Q: What is the target, and where does the binder sit?

A: It is a response regulator receiver protein from Thermaceae. A nanobody is modelled against a site formed mainly by a helix and the neighboring strand.

Q: Here is the target: MVDATSPPILVVSPSPTLKAQLELLVEELGLRWVSFSQAQEGLEFLKEHTPAAIILDEGLNPDAFAIAGRLKMIKRLRDVPLVLLVSEQNERTTITAEVSRVDHLLPKPIDRRRLKSLLRSLAHPRSENPLVD

And the starting nanobody: QVQLVESGGGVVQAGGSLRLSCAASGSISNTYLIAWYRQAPGNVRRLVAAIDAGDGTTNYEDSVRGRFTISRDNAENTVSLQMNSLKPEDTAIYYCNVRFSSYRGEPSESSWGQGTQVTVSS

Co-folded model of the target and the binder:
Amino acid sequence: MVDATSPPILVVSPSPTLKAQLELLVEELGLRWVSFSQAQEGLEFLKEHTPAAIILDEGLNPDAFAIAGRLKMIKRLRDVPLVLLVSEQNERTTITAEVSRVDHLLPKPIDRRRLKSLLRSLAHPRSENPLVD
Amino acid sequence: QVQLVESGGGVVQAGGSLRLSCAASGSISNTYLIAWYRQAPGNVRRLVAAIDAGDGTTNYEDSVRGRFTISRDNAENTVSLQMNSLKPEDTAIYYCNVRFSSYRGEPSESSWGQGTQVTVSS
């Protein structure tokens, strides 16, 4: 499962404890990560790197939905899976996520099984096709 | 490279207390979080208590709030977890962990101790 040359998962959250939870989960999957507490740090990273996936916390300043939308307008980043973590998953946040082209909207507190399954599928986004094997 | 060594685990009756200690060798100056995690049999490792390395803010899992206290001694380069009013559900392997800040696109790292067993009998 572990591929030391795979791009890392990017995690951006102002919450040290949420960041640590996400990092631990990524660690448990044998995946690499980079993490930042501020949106600007994540944006600087994205200028020069294409991560395997992006995890954003709704608590970011400025608005995490707006950040997601901006990233999806960049050709290199458009197809990078983007997960946004929200305090409430409701009709408003669902519609906003669709407009912002967020790929996965997940509520807090984090369901470890659901996020683990998602991250595993994102680390291997192509099929399990033997031709690629 | 930082090495972490936990101590202070053992067997204790419900209602009792234990104090866990974690000694760090090497620099932890580039960390953002220092924490205790625990893993009960058949379960995943979960955060128990943490100290923000920058401002010293502490955080606790709800089930231990008011019973456990995390503290840091910078002079001795140690982190402790005082565990009071222990319950059988606190039985787990307890791990010390430090998490390092990411720098300029380099993958982040963390360091783990080997763990210390805490067993609370009823």
């Amino acid at each position: 499962m572990v591929d030391a040359t795979s791009p890392p998962i990017l995690v951006v959250s102002p919450s040290p404890t949420l960041k640590a939870q996400l990092e631990l989960l990524v660690e448990e999957l044998g995946l690499r990560w980079v993490s930042f507490s501020q949106a600007q740090e994540g944006l600087e990273f994205l200028k020069e790197h294409t991560p395997a996936a992006i995890i954003l916390d709704e608590g970011l300043n400025p608005d995490a939905f707006a950040i997601a939308g901006r990233l999806k307008m960049i050709k290199r980043l458009r197809d990078v899976p983007l997960v946004l973590l929200v305090s409430e998953q409701n009709e408003r946040t669902t519609i906003t996520a669709e407009v912002s082209r967020v790929d996965h909207l997940l509520p807090k507190p984090i369901d470890r099984r659901r996020l683990k399954s998602l991250l595993r599928s994102l680390a291997h986004p192509r099929s399990e096709n033997p031709l690629v094997d | 490279q930082v090495q972490l060594v936990e101590s202070g685990g053992g067997v204790v009756q419900a209602g009792g207390s234990l104090r866990l200690s974690c000694a760090a060798s090497g620099s932890i100056s580039n960390t953002y979080l220092i924490a205790w995690y625990r893993q009960a049999p058949g379960n995943v490792r979960r955060l128990v208590a943490a100290i923000d390395a920058g401002d010293g803010t502490t955080n606790y899992e709800d089930s231990v709030r008011g019973r456990f206290t995390i503290s840091r001694d910078n002079a001795e380069n140690t982190v402790s977890l005082q565990m009071n009013s222990l319950k059988p559900e606190d039985t787990a392997i307890y791990y010390c962990n430090v998490r390092f800040s990411s720098y300029r696109g380099e993958p982040s790292e963390s360091s783990w101790g080997q763990g210390t067993q805490v067993t609370v009998s009823s």

How do they meet?

A: Every structure and outcome here is a model's prediction, plausible but untested by experiment. Numbering is sequential along each chain, with no antibody scheme. The binder's Tyr32, in CDR1, hydrogen-bonds to the target helix, and its Arg99, in CDR3, forms salt bridges with target Glu23 and Glu27. Binder Ser108 pairs backbone to backbone with Trp33 in the target strand. Each step mutates the parent sequence, meaning the best design so far.

Q: What does Asn59→Arg + Glu109→Arg do?

A: It is predicted to diminish binding. Binder position 59, in CDR2, trades contact with target Thr17 for a salt bridge to Glu28, but lies near the target's Arg112, which may repel it. Binder residue 109 loses its faint contact with target Trp33, and the nanobody shifts.

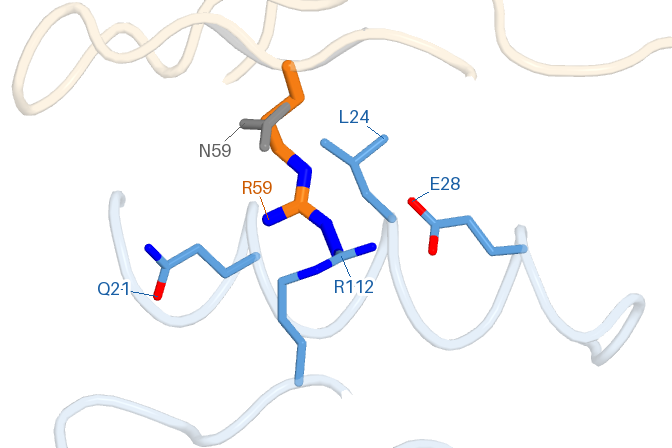
Asn59→Arg, with the old side chain gray, the new one orange, and target Gln21, Leu24, Glu28 and Arg112 blue. Each close-up shows one of several predicted models, with close polar atoms joined by dashes; the text counts only contacts that most of the models share.

Q: And Gly105→Val + Ser108→Met, in CDR3?

A: Predicted affinity decreases. Binder Met108 loses the backbone pairing with target Trp33, which Val105 only grazes, and the pose moves. Either larger side chain could keep the loop from lying along the strand.

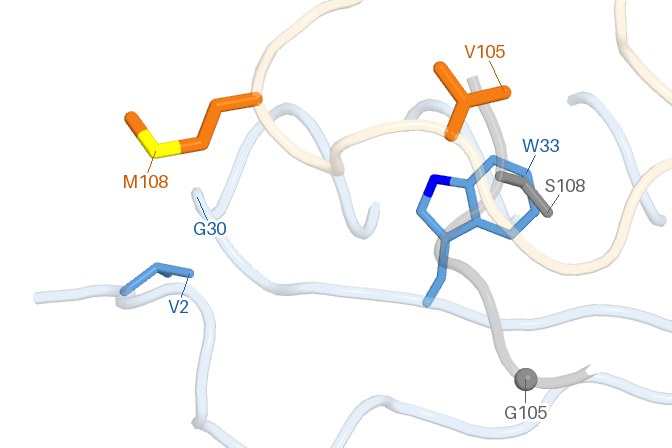
Gly105→Val + Ser108→Met, with target Val2, Gly30 and Trp33.

Q: How about Asn59→Tyr + Pro107→Val?

A: This is superior by the score and becomes the parent sequence. Binder residue 59 still rests against target Thr17, and 107 against target Arg32, so the contacts do not explain the gain.

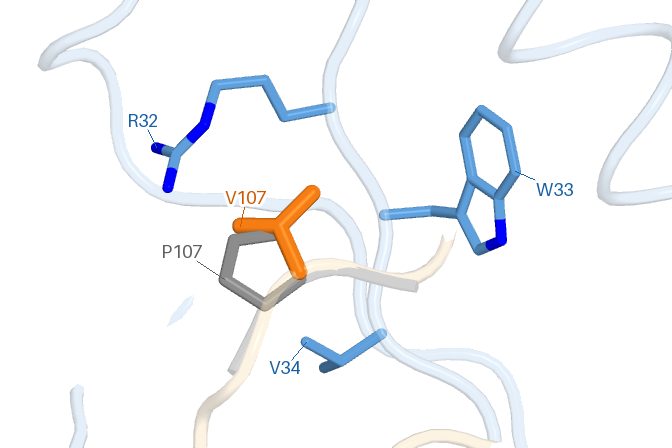
Pro107→Val, with target Arg32, Trp33 and Val34.

Q: What comes of Tyr32→Leu + Leu33→Arg + Arg99→Tyr?

A: Predicted affinity decreases sharply, and no reliable pose emerges. In the parent sequence, Tyr32 hydrogen-bonds to target Glu23 and the Ala20 backbone, while Leu33 covers target Pro16. Removing that hydroxyl, charging a nonpolar contact and losing Arg99's salt bridges could each contribute.

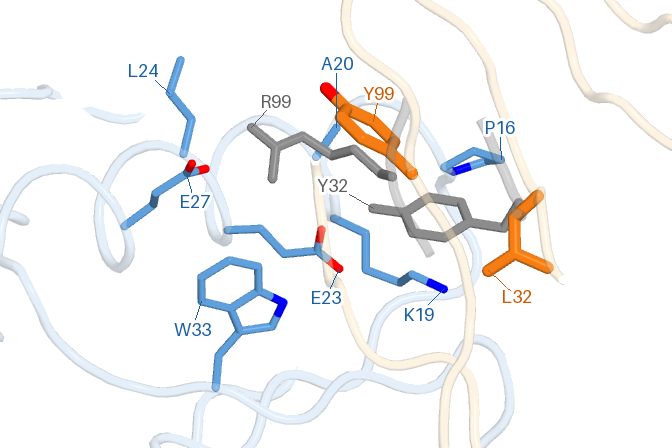
Tyr32→Leu + Arg99→Tyr, with target Pro16, Ala20, Glu23 and Glu27.

Q: What about Tyr32→Trp + Tyr59→Asn + Ser108→Gln?

A: It is far inferior by the score, with an uncertain placement. Tryptophan may not fit where tyrosine meets target Lys19 and Glu23, and glutamine may disturb the strand pairing. Binder Asn59 sits against target Thr17 in the starting design, so it is a less likely cause.

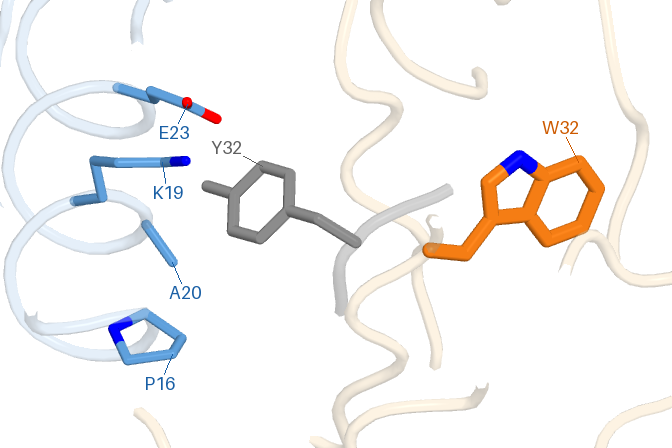
Tyr32→Trp, with target Pro16, Lys19, Ala20 and Glu23.

Q: And Tyr32→Asp + Leu33→Ile?

A: The pair is predicted to diminish binding greatly, leaving no trustworthy pose. Aspartate would put a negative charge beside target Glu23 in place of a hydrogen-bonding ring, and isoleucine might fit differently against target Pro16.

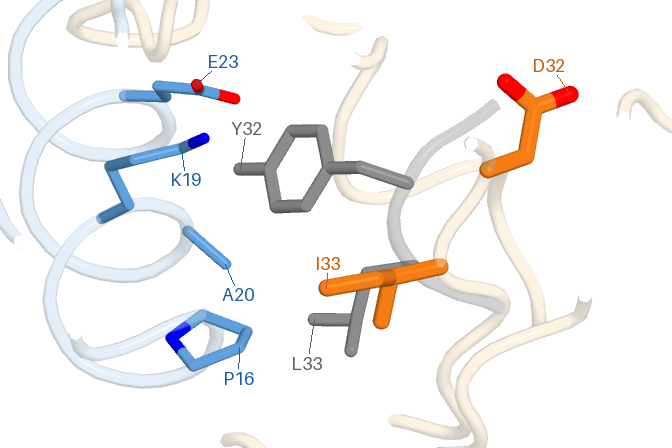
Tyr32→Asp + Leu33→Ile, with target Pro16, Lys19, Ala20 and Glu23.

Q: How does Glu106→Trp + Ser110→Ile fare?

A: Predicted affinity decreases steeply. Binder Trp106 finds new packing against target Pro8, Val34 and Phe45, but Ile110 cannot make serine's hydrogen bond to target Glu27. The nanobody shifts and its Ser108 loses the backbone pairing, suggesting that the added nonpolar contact does not repay the lost bonds.

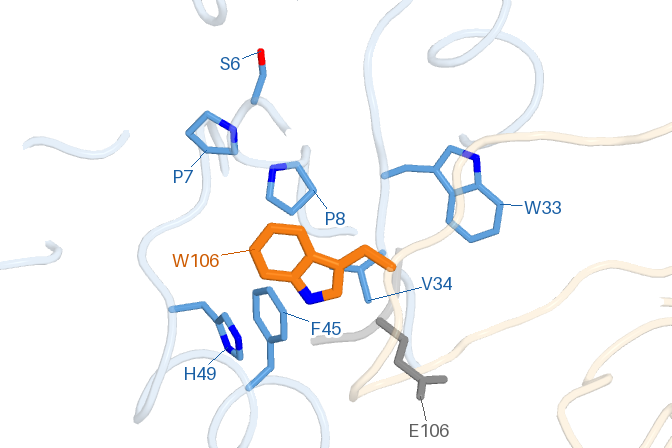
Glu106→Trp, with target Pro8, Val34 and Phe45.

Q: What happens with Arg99→Leu + Ser108→Leu?

A: By the score it is far inferior, and the binder cannot be placed with confidence. Leucine cannot form salt bridges with target Glu23 and Glu27, and at binder position 108 it may crowd target Trp33.

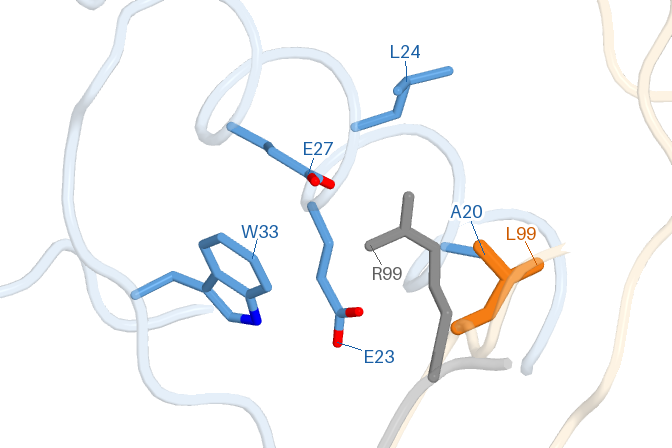
Arg99→Leu, with target Ala20, Glu23, Leu24 and Glu27.

Q: And Ser101→Asn + Glu109→Tyr?

A: This step is predicted to boost binding, and both mutations carry forward. Binder Ser101 has no lasting contact, whereas the longer asparagine hydrogen-bonds to the backbone of target Ser35. Binder residue 109 still only brushes target Trp33. The binder's Tyr32 also exchanges its contacts with target Pro16 and Ala20 for Trp33 and Ser35. A closer hold on the strand may explain the gain, though neither mutation is tested alone.

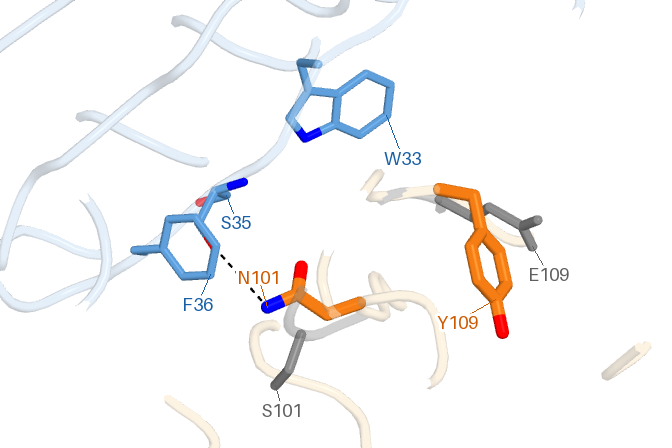
Ser101→Asn + Glu109→Tyr, with target Trp33, Ser35 and Phe36.

Q: What does Ser108→Thr + Tyr109→Phe do?

A: Predicted affinity decreases greatly, with no dependable pose. Ser108 in the parent sequence bonds to the backbone of both target Trp33 and Ser35, and threonine's extra methyl may not fit there. The loss of the binder's Tyr109 hydroxyl could also matter.

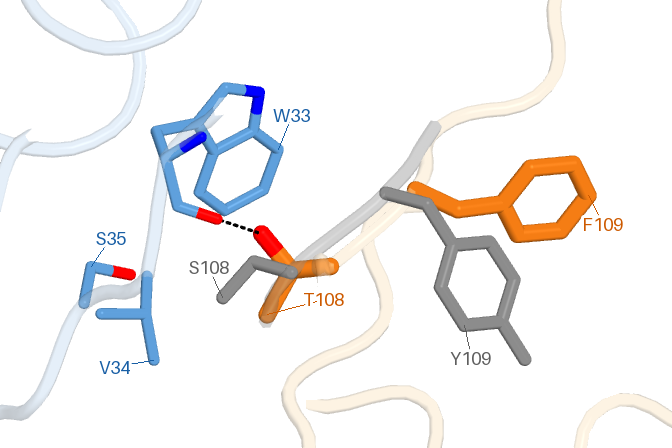
Ser108→Thr + Tyr109→Phe, with target Trp33, Val34 and Ser35.

Q: How about Tyr59→Asn + Gly105→Asp + Val107→Ser?

A: This is far inferior by the score, and its placement is unresolved. Binder Gly105 lies near target Val34, Phe36 and Phe45, a nonpolar patch likely to disfavor aspartate. The smaller residues at 59 and 107 also offer less surface to target Thr17 and Arg32.

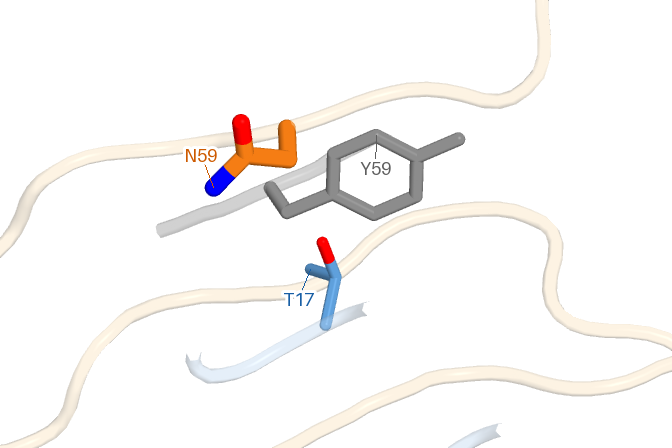
Tyr59→Asn, with target Thr17.

Q: And Glu106→Met + Val107→Met?

A: These are predicted to diminish binding. Binder Met107 reaches target Pro8 as well as Arg32, but residue 106 gives up its contact with target His49. The binder's Tyr32 also lets go of the strand and regains its earlier helix contacts, which may undo part of the previous gain.

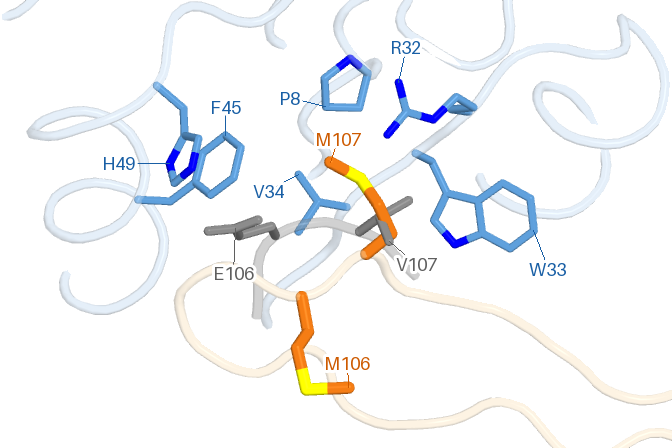
Glu106→Met + Val107→Met, with target Pro8, Arg32, Val34 and His49.

Q: What comes of Asp52→Ile + Asn101→His?

A: Predicted affinity decreases sharply. The nanobody adopts a different pose, with residue 52 in CDR2 leaving target Pro16 for Thr17, Ala20, Gln21 and Leu24. Binder His101 meets target Pro16 and Ser37 instead of the Ser35 backbone. The new contacts apparently make a poor substitute for the old arrangement.

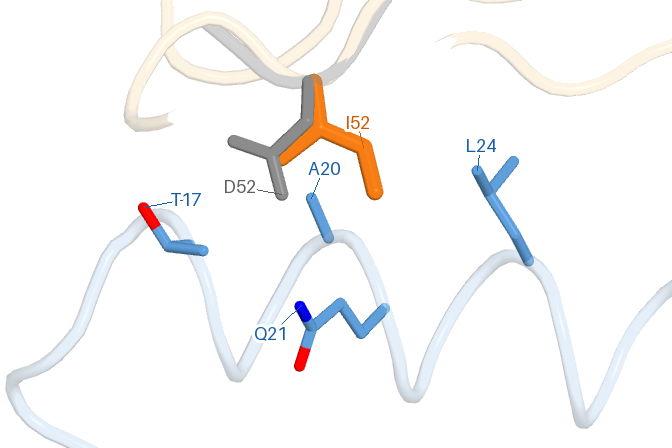
Asp52→Ile, with target Thr17, Ala20, Gln21 and Leu24.

Q: How does Thr58→Ala + Tyr59→Asn + Glu106→Thr fare?

A: Predicted affinity increases, making this the parent sequence. The mutated positions change little: 58 makes no stable contact, 59 stays on target Thr17, and 106 on target His49. Nearby, binder Ala50 now touches target Pro16 and Thr17, and binder Asp52 hydrogen-bonds to target Ser37. The benefit may come indirectly from how CDR2 settles, and no single mutation can take the credit.

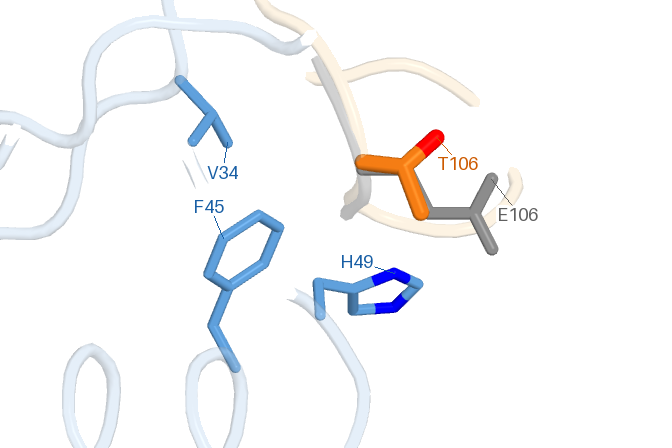
Glu106→Thr, with target Val34, Phe45 and His49.

Q: What about Tyr32→Leu + Arg99→Val?

A: It is predicted to diminish binding severely, and no credible pose remains. Both original side chains engage target Glu23, through a hydrogen bond and a salt bridge respectively. Their nonpolar replacements can supply neither.

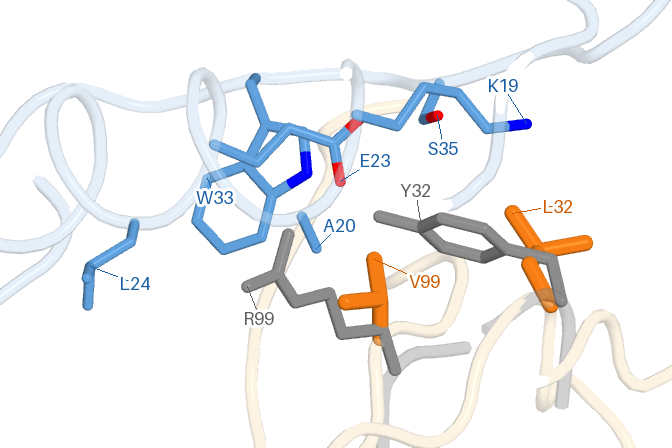
Tyr32→Leu + Arg99→Val, with target Lys19, Ala20, Glu23 and Trp33.

Q: And Asp52→Tyr + Thr106→Trp + Tyr109→Leu?

A: That variant is far inferior by the score, with no reliable placement. Large rings may crowd the spots where binder Asp52 meets target Pro16 and Ser37 and where Thr106 meets target His49. Binder Tyr109 only skims the target, so its part is unclear.

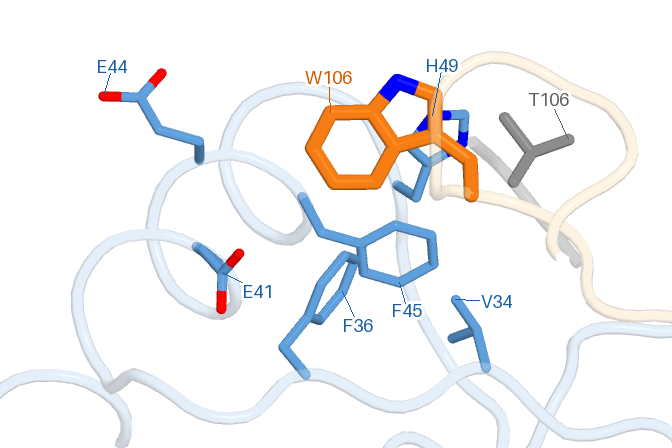
Thr106→Trp, with target Val34, Phe36, Phe45 and His49.

Q: Which design is best overall?

A: The one carrying Thr58→Ala + Ser101→Asn + Glu106→Thr + Pro107→Val + Glu109→Tyr, with position 59 back to asparagine. It is far superior to the start by the score, and its interface is confidently predicted.

Its sequence is: QVQLVESGGGVVQAGGSLRLSCAASGSISNTYLIAWYRQAPGNVRRLVAAIDAGDGTANYEDSVRGRFTISRDNAENTVSLQMNSLKPEDTAIYYCNVRFNSYRGTVSYSSWGQGTQVTVSS

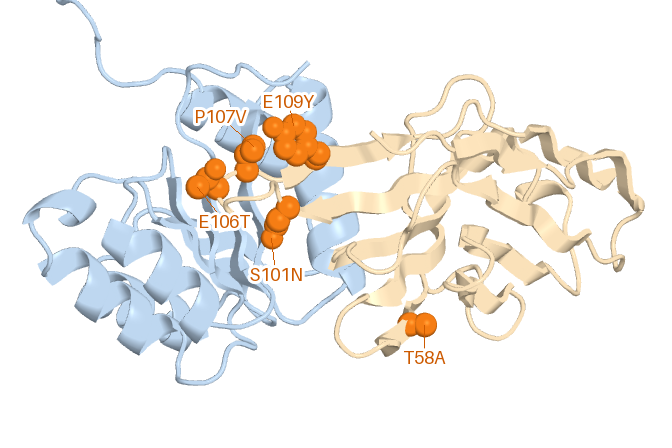
The final complex, with the target pale blue, the binder pale orange and side chains that differ from the start as orange spheres.

Q: What does this target want from a binder?

A: The predictions favor polar partners for the helix's acidic residues: binder Tyr32 and a positive Arg99 at target Glu23, and the hydrogen-bond donors Ser110 and Trp112 at target Glu27. Around them, binder Leu33, Tyr37, Leu47 and Ala50 supply packing over target Pro16, Thr17, Ala20 and Leu24.

Along the strand, they favor a small serine at binder position 108 and asparagine at 101, which bond to the target backbone, with binder Asp52 reaching target Ser37. Binder position 59 accepts asparagine or tyrosine, and a modest threonine suits 106.

They disfavor replacing binder Tyr32 or Arg99, enlarging 108, putting bulky nonpolar residues at 52 or 106, and placing positive charge near target Arg112. These lessons come from combined mutations, so each is an inference, but added packing repeatedly fails to raise predicted affinity when existing hydrogen bonds are lost.